How does a small protein grip a surface that mixes greasy side chains with charges and flexible loops? Covering nonpolar atoms releases water, but any polar group buried along the way needs a new partner. Here that problem is posed by a DUF167 family protein from an unclassified Devosia, and the binder is a 91-residue minibinder.

Target sequence: MPTSFEPTLPWRIDAAGLTLLVRVLPNAGRTALDEIMVLGDGRAALKLRVAAIPDKNKANDAVIAVLAQAMGISRSALRITSGATARLKTLHIAGDGPVLAARLAAALPASRDKTSH

Starting binder: QFKFRTSNYEFEVTLKKLRPSKDKILAEFEVKVKSKDGKDPPLFEGVRYVRFSEKGFREILRILNKAYKKGNARAIALVLAALAALALSQQ

Structure prediction before any mutation:
Amino acid sequence: MPTSFEPTLPWRIDAAGLTLLVRVLPNAGRTALDEIMVLGDGRAALKLRVAAIPDKNKANDAVIAVLAQAMGISRSALRITSGATARLKTLHIAGDGPVLAARLAAALPASRDKTSH
Amino acid sequence: QFKFRTSNYEFEVTLKKLRPSKDKILAEFEVKVKSKDGKDPPLFEGVRYVRFSEKGFREILRILNKAYKKGNARAIALVLAALAALALSQQ
């Protein structure tokens, strides 16, 4: 232990849905899901860009709204369970965990490869 | 079968069987974990089982098929990685 063989993902499926770790990048040019990043302690987090929003409460609302929109689910299914005043936030998303994970994975930006011309 | 890597490991995951079980689907995955340098033998090789609702499983397949048609290999890999992580946690 640890279960060092598990893939390092920013989310974990549980019986009630999905636990998701996000790292908020404030004052970005746009609000959008970004890429998975590895934190200094080895955990993975989903990087979330939040456009210039000076109010912390609006930032949390923006995090929930962008995730709900991207996953095609109700905002009421999402709640911030820790880090409401921090850039590193944990959310729980209520629902069918495997389905939620698939929806979130499909919502991430596609990898960008440069094609030789 | 699909493969994906973390910084230290390569994962090979194969869906071996699907069996209906009342209103659920029982999926049998073969999981193999290799070191980053790929040396034999595998660090882990074993079978894990994951239970899905029928509706949920169909939705996951729809998502995978849509990603496949769009050529979105990253989405496919991430969905499969999430399923592999779930399978590994089912010890």
């Amino acid at each position: 232990m640890p279960t060092s063989f598990e893939p390092t993902l920013p989310w974990r499926i549980d019986a009630a849905g999905l636990t998701l770790l996000v790292r908020v990048l404030p004052n970005a040019g746009r609000t959008a899901l970004d890429e998975i990043m590895v934190l200094g302690d080895g955990r993975a987090a989903l990087k979330l860009r939040v456009a210039a929003i000076p109010d912390k409460n609006k930032a949390n609302d923006a995090v929930i709204a962008v995730l709900a929109q991207a996953m095609g689910i109700s905002r009421s299914a999402l709640r911030i369970t820790s880090g409401a005043t921090a850039r590193l936030k944990t959310l729980h998303i209520a629902g069918d965990g495997p389905v939620l994970a698939a929806r979130l994975a499909a919502a991430l930006p596609a990898s960008r490869d440069k094609t030789s011309h | 079968q699909f493969k994906f890597r973390t910084s230290n490991y390569e994962f090979e995951v194969t869906l071996k069987k699907l069996r209906p079980s009342k209103d659920k689907i029982l999926a049998e995955f073969e999981v193999k974990v290799k070191s980053k340098d790929g040396k034999d033998p595998p660090l882990f090789e074993g079978v894990r089982y994951v239970r899905f609702s029928e509706k949920g499983f169909r939705e996951i397949l729809r998502i995978l098929n849509k990603a496949y048609k769009k050529g979105n290999a990253r989405a496919i890999a991430l969905v499969l990685a999430a399923l592999a992580a779930l399978a590994l946690s089912q010890q």

Every structure and every effect on binding described here is computed rather than measured. Each variant is made from the best design so far, called the parent, and compared with it.

Binder Gly46, in strand 4, makes no steady contact with the target. Is the G46R variant predicted to bind more or less avidly than the parent?

Less avidly, so the parent stays. Arg46 finds no steady partner either, although binder Leu88 now rests against target Phe5. These contacts do not explain the decline.

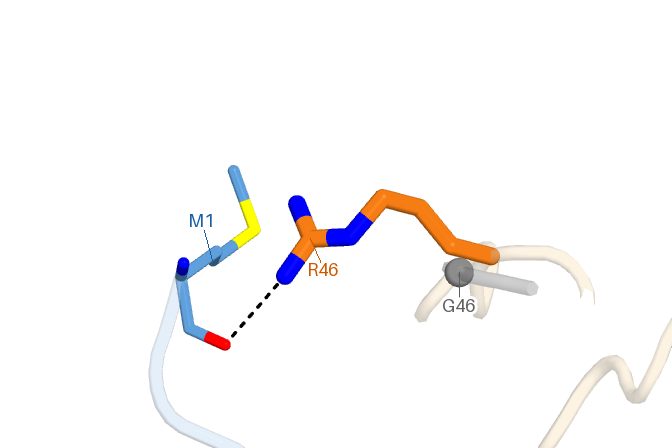
G46R with target Met1; in the close-ups, the old side chain is gray, the new one orange and target residues blue. Only one of the repeated predictions is pictured each time, with dashes for its possible hydrogen bonds; only those that persist from model to model count as bonds in the text.

Binder Leu88, in helix 2, has no lasting target contact in the parent. How would you rate L88A for its expected effect on binding?

Harmful, most likely, and it is dropped. Ala88 only grazes target Thr3 and Phe5. Binder Leu83 gains target Pro98, while binder Tyr9 leaves target Phe5, which may be the greater effect.

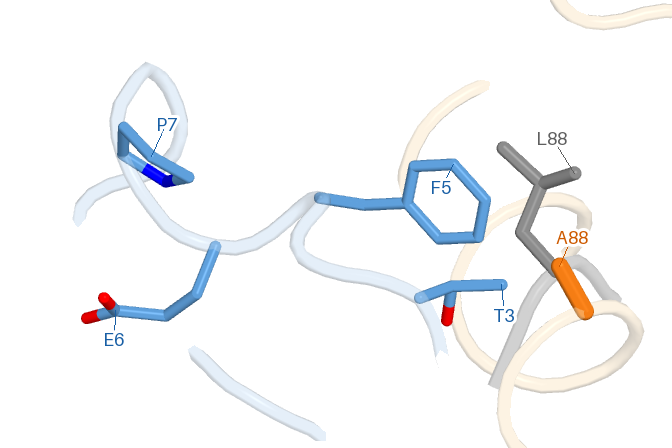
L88A with target Thr3, Phe5, Glu6 and Pro7.

Binder Leu86, in helix 2, lies against target Ile13. Would the modelled binding be better or worse after L86Y?

Neither: it should be similar, and leucine stays. Tyr86 still meets Ile13. Binder Leu83 gains target Pro98 as binder Ala82 loses target Trp11, perhaps an even trade.

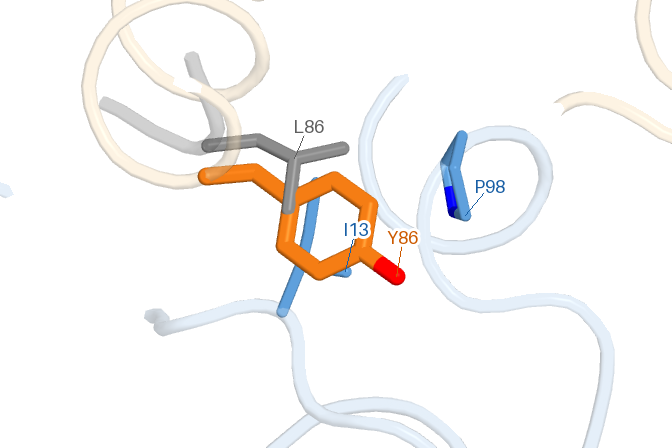
L86Y with target Ile13 and Pro98.

Binder Phe11, in strand 2, covers target loop residues Phe5, Glu6 and Pro7. With F11W, does the binder become less sticky toward the target?

No, it is predicted to be about equally sticky, and the parent stays. The larger ring keeps only Phe5, which binder Leu88 also reaches, possibly in compensation.

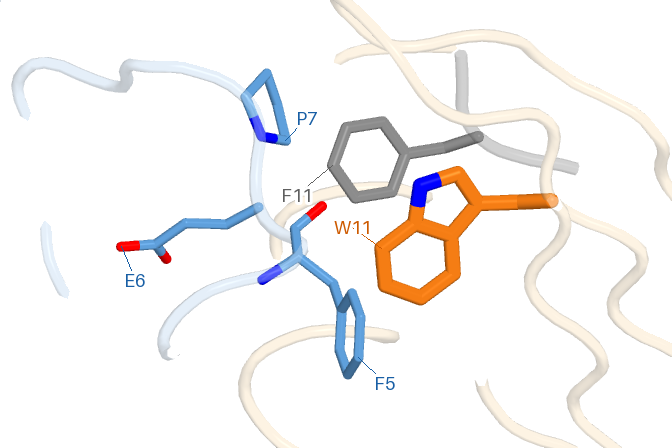
F11W with target Phe5, Glu6 and Pro7.

Binder Ala85, in helix 2, touches target Pro7. Should A85E be considered a gain-of-binding variant?

No, it is computed to be neutral and is not kept. Glu85 merely brushes target Pro7, Thr8 and Leu9. New hydrogen bonds join binder Thr6 to target Thr8 and binder Tyr9 to the backbone of target Glu6, but binder Phe11 leaves target Phe5. Polar gains may offset lost packing.

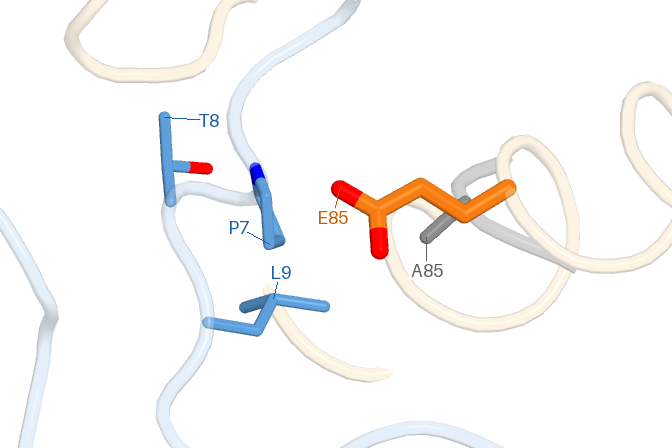
A85E with target Pro7, Thr8 and Leu9.

Binder Ala82, in helix 2, sits against Trp11 on a target strand. Does the A82S variant bind more or less avidly than the parent?

More avidly, by prediction, and it becomes the parent. Ser82 forms a hydrogen bond with target Trp11, although binder Glu59 slips off target Val99. Tryptophan is mostly nonpolar but carries a ring NH, and a small hydroxyl plausibly supplies a polar partner without crowding it.

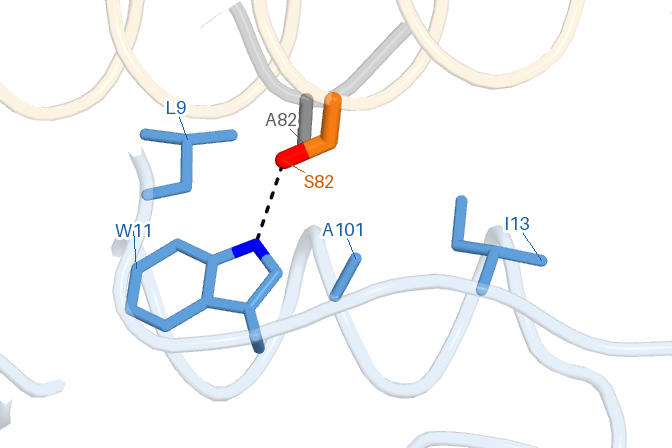
A82S with target Leu9, Trp11, Ile13 and Ala101.

Binder Ala75, in helix 2, just reaches target Ala105 and Ala106. How would you rate A75V?

Most likely neutral for predicted binding, so alanine stays. Val75 presses more fully on both alanines, but binder Ala81 loses target Leu9. The extra bulk seems to redistribute packing along the helix.

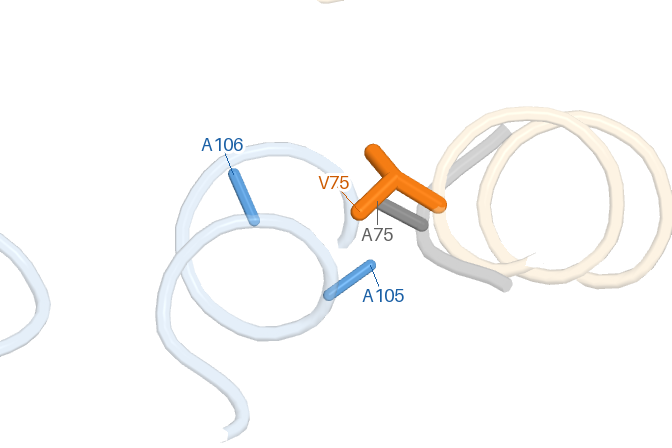
A75V with target Ala105 and Ala106.

In binder helix 2, Arg74 forms a salt bridge with target Glu35, while Ser89 has no steady partner. Would binding be better or worse after R74H/S89V?

Worse, the prediction suggests, and both changes are dropped. Neither new residue holds on to the target, and binder Phe44 leaves target Phe5. Histidine, shorter and mostly uncharged, is a poor substitute in a salt bridge, but the two changes are not tested apart.

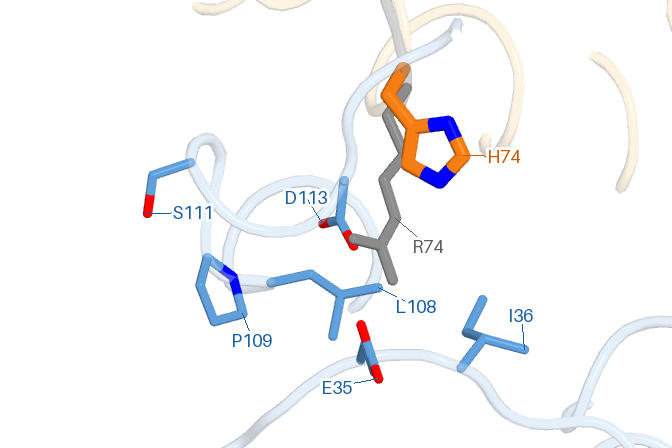
R74H with target Glu35, Ile36, Pro109 and Ser111.

Binder Glu59, in helix 1, pairs its charge with target Arg103, and binder Leu78, in helix 2, nestles among target Trp11, Ile36 and Ala105. Is E59D/L78V a gain-of-binding variant?

No, predicted binding falls steeply, and the parent stays. Asp59 touches target Val99 but lacks the salt bridge, Val78 no longer reaches Ile36, and binder Arg74 loses its bridge to target Glu35. Both side chains are shorter, so lost reach at either could be responsible.

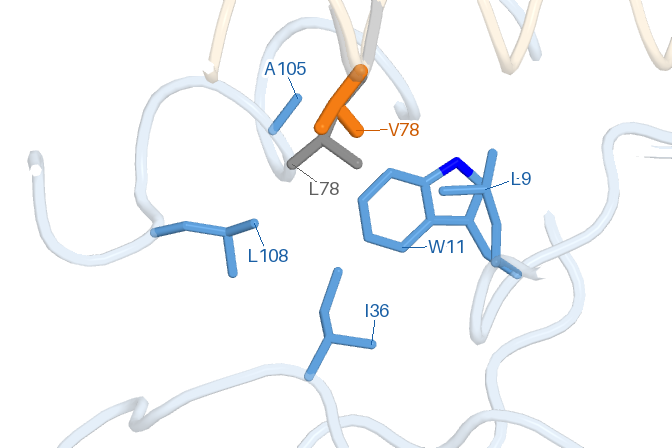
L78V with target Trp11, Ile36 and Ala105.

In this parent, binder Phe11 rests on target Pro7. Does F11I make the binder less sticky?

No, it is modelled as about equally sticky, and phenylalanine stays. Ile11 meets target Phe5 instead, while binder Leu43 and Phe44 lose that ring and binder Glu59 regains target Val99. As with tryptophan, the target loop appears to accept another nonpolar shape.

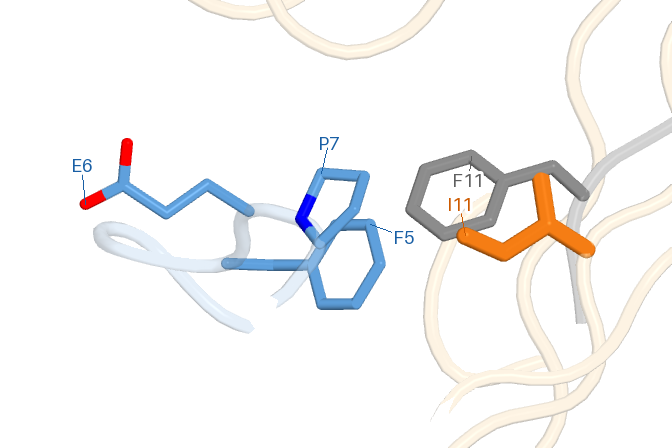
F11I with target Phe5, Glu6 and Pro7.

Binder Leu88 now lightly brushes target Phe5. Is the L88I variant expected to bind more or less avidly?

About equally avidly, so it is not kept. Ile88 settles against Phe5, and binder Tyr9 and Glu59 gain target Thr8 and Val99, respectively. However, binder Phe11 and Ala85 leave target Pro7, and binder Phe44 leaves Phe5, so gains and losses probably cancel.

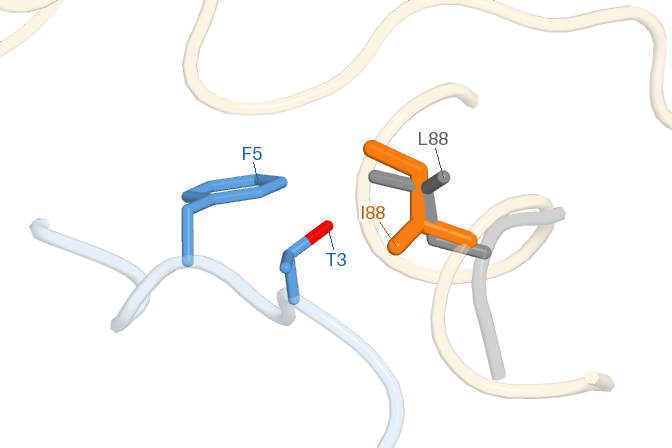
L88I with target Thr3 and Phe5.

Binder Leu43, in strand 4, contacts target Phe5, and binder Ser53, in a loop, hydrogen-bonds to target Asp96. How would you rate L43M/S53R?

Neutral, most likely, in computed binding, and the parent stays. Met43 keeps Phe5, Arg53 hardly reaches Asp96 despite its opposite charge, and binder Arg74 loses its bridge to target Glu35. The contacts leave unexplained why these losses cost so little.

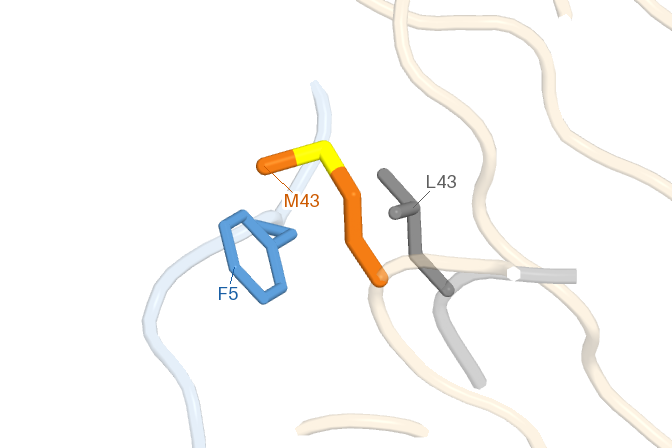
L43M with target Phe5.

Binder Ile60, in helix 1, lies on target Pro98 and Val99, while binder Ala75 skims target Ala105 and Ala106. Would binding be better or worse after I60K/A75V?

Far worse, by prediction, and the pair is dropped. The binder can no longer be placed reliably on the target. Since A75V alone is neutral in this parent, the lysine is the likely cause, presumably because it puts a charge against a nonpolar patch.

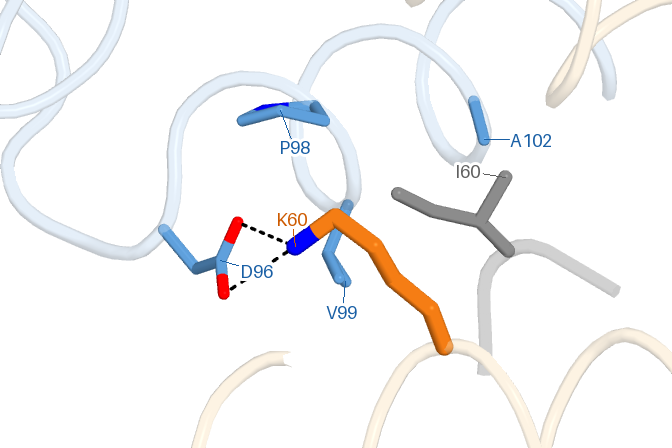
I60K with target Asp96, Pro98, Val99 and Ala102.

Binder Phe52, in strand 4, leans on target Pro98, and binder Leu88 grazes target Phe5. With F52M/L88A, does the binder become less sticky?

No, it is predicted to become stickier, and this is the new parent. Neither new residue steadily touches the target, but the binder shifts position. Its Glu59 gains target Val99 and its Leu86 gains target Pro98, while its Phe11 and Ala85 leave target Pro7 and its Leu43 leaves target Phe5. Better seating against the target helix may be the reason. L88A alone is unfavorable in an earlier parent, but F52M is never tested alone, so the credit stays with the pair.

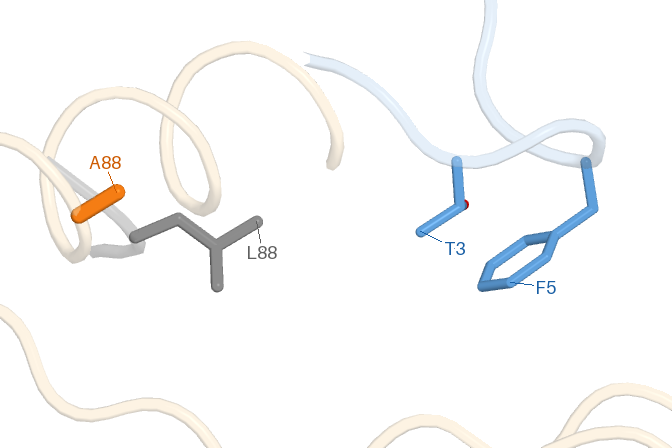
L88A with target Thr3 and Phe5.

Binder Ile63, in helix 1, contacts target Ala102 and Arg103, and binder Leu78 still meets target Trp11, Ile36 and Ala105. Should I63K/L78F count as a gain-of-binding variant?

No, it shows a large predicted loss and is discarded. No trustworthy arrangement of the complex emerges. Lysine could be repelled by Arg103, and phenylalanine could overfill the space that leucine occupies; either or both may matter.

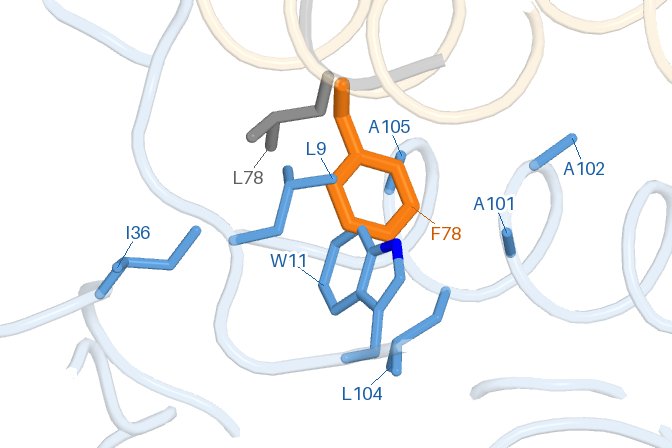
L78F laid onto the parent's pose, with target Trp11, Ile36, Leu104 and Ala105.

Binder Val79, in helix 2, touches target Ala102. Does the V79I variant bind more or less avidly?

About equally avidly in the computation, so valine stays. Ile79 keeps the same contact, suggesting that the added carbon fits but finds nothing more to cover.

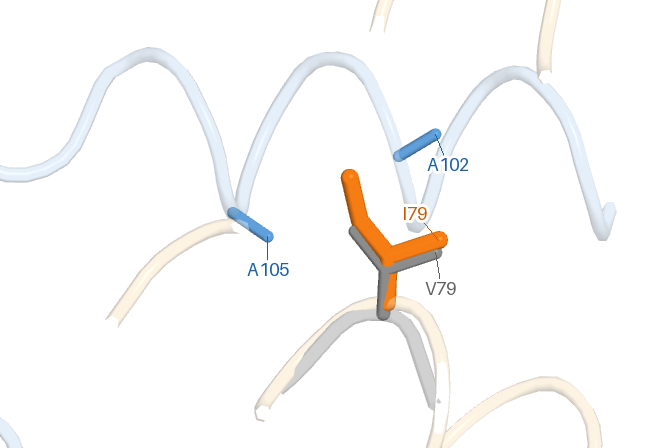
V79I with target Ala102 and Ala105.

Binder Phe4, in strand 1, now rests on Thr115 in the target's tail. How would you rate F4E?

Most likely neutral for modelled binding, and it is not kept. Glu4 has no steady partner, so the ring's contact with the tail probably contributes little.

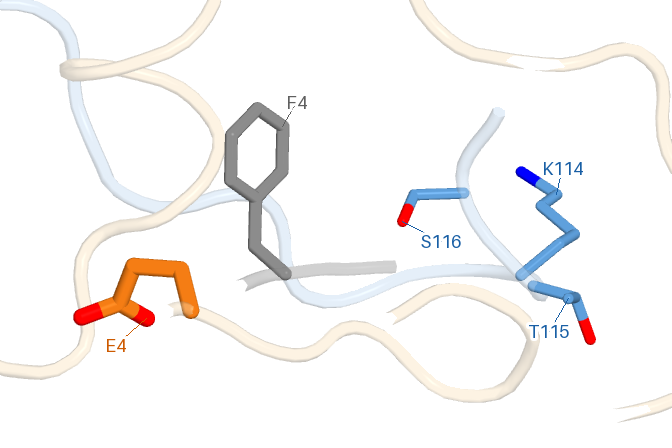
F4E with target Lys114, Thr115 and Ser116.

Binder Gly46, in strand 4, and Ser89, in helix 2, both lack steady target contacts. Would binding be better or worse after G46R/S89Q?

Better, as computed, and both changes pass into the parent. Gln89 lies against target Arg12 and hydrogen-bonds to the backbone of target Ile13. Arg46 still has no partner, while binder Phe44 gains target Glu6. Glutamine's longer polar reach is an attractive explanation, especially as G46R alone is unfavorable in the starting design, but no variant isolates S89Q.

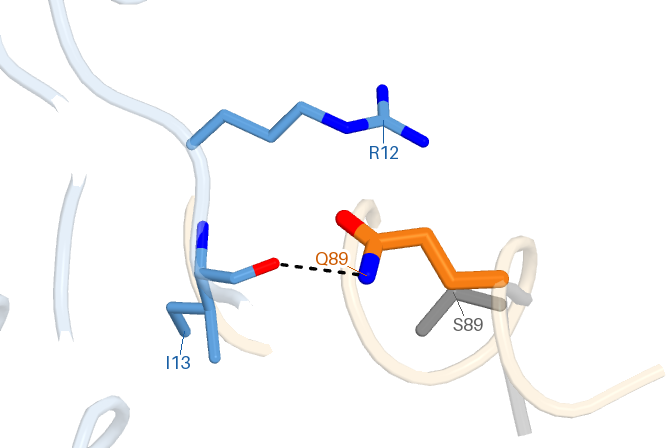
S89Q with target Arg12 and Ile13.

Binder Leu78 continues to sit among target Trp11, Ile36 and Ala105. With L78N, does the binder become less sticky?

Yes, far less sticky by prediction, so leucine stays. Asn78 keeps only Ala105. Binder Ser82 loses its hydrogen bond to target Trp11, binder Arg74 loses one to the backbone of target Pro109, and binder Phe4 leaves target Thr115. Asparagine is branched like leucine, but its polar amide probably suits this greasy site poorly and unsettles the neighboring contacts.

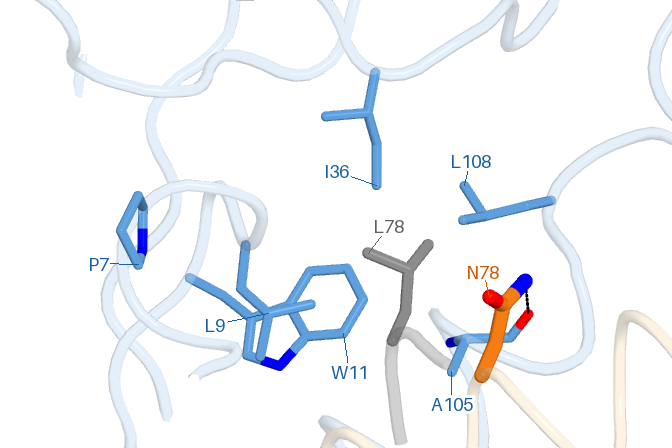
L78N with target Leu9, Trp11, Ile36 and Ala105.

The best design overall carries G46R/F52M/A82S/L88A/S89Q. It is predicted to bind far better than the starting design, and its interface is modelled with confidence.

Final binder: QFKFRTSNYEFEVTLKKLRPSKDKILAEFEVKVKSKDGKDPPLFERVRYVRMSEKGFREILRILNKAYKKGNARAIALVLASLAALAAQQQ

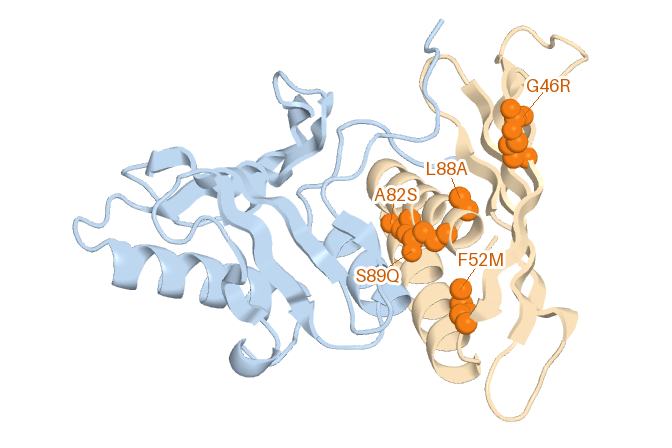
The whole final complex, with the target pale blue, the binder pale orange and side chains that differ from the start as orange spheres.

The predictions favor a binder whose helices present a closely fitted nonpolar face. Binder Leu78 meets target Trp11, Ile36 and Ala105, while binder Ile60, Ile63 and Val79 cover the target helix from Pro98 to Arg103, and binder Leu86 spans target Ile13 and Pro98. On the binder's sheet, Tyr9, Phe11, Val33 and Phe44 gather around target Phe5, with position 11 accepting several nonpolar shapes.

Polar side chains are favored where they reach a partner: a small hydroxyl at binder position 82 for target Trp11 and, less certainly, glutamine at 89 for the backbone of target Ile13. Binder Glu59 and Arg74 supply long charged side chains for target Arg103 and Glu35, although the latter bridge can lapse without a predicted penalty. Binder Met52 and Ala88 are supported only as a pair.

Extra bulk at binder positions 11, 75, 79 or 86 brings no predicted gain. The predictions argue most clearly against a polar residue at 78 or a charge at 60. From paired changes, they also counsel caution about resizing Leu78, shortening Glu59, replacing Arg74 or placing lysine at 63.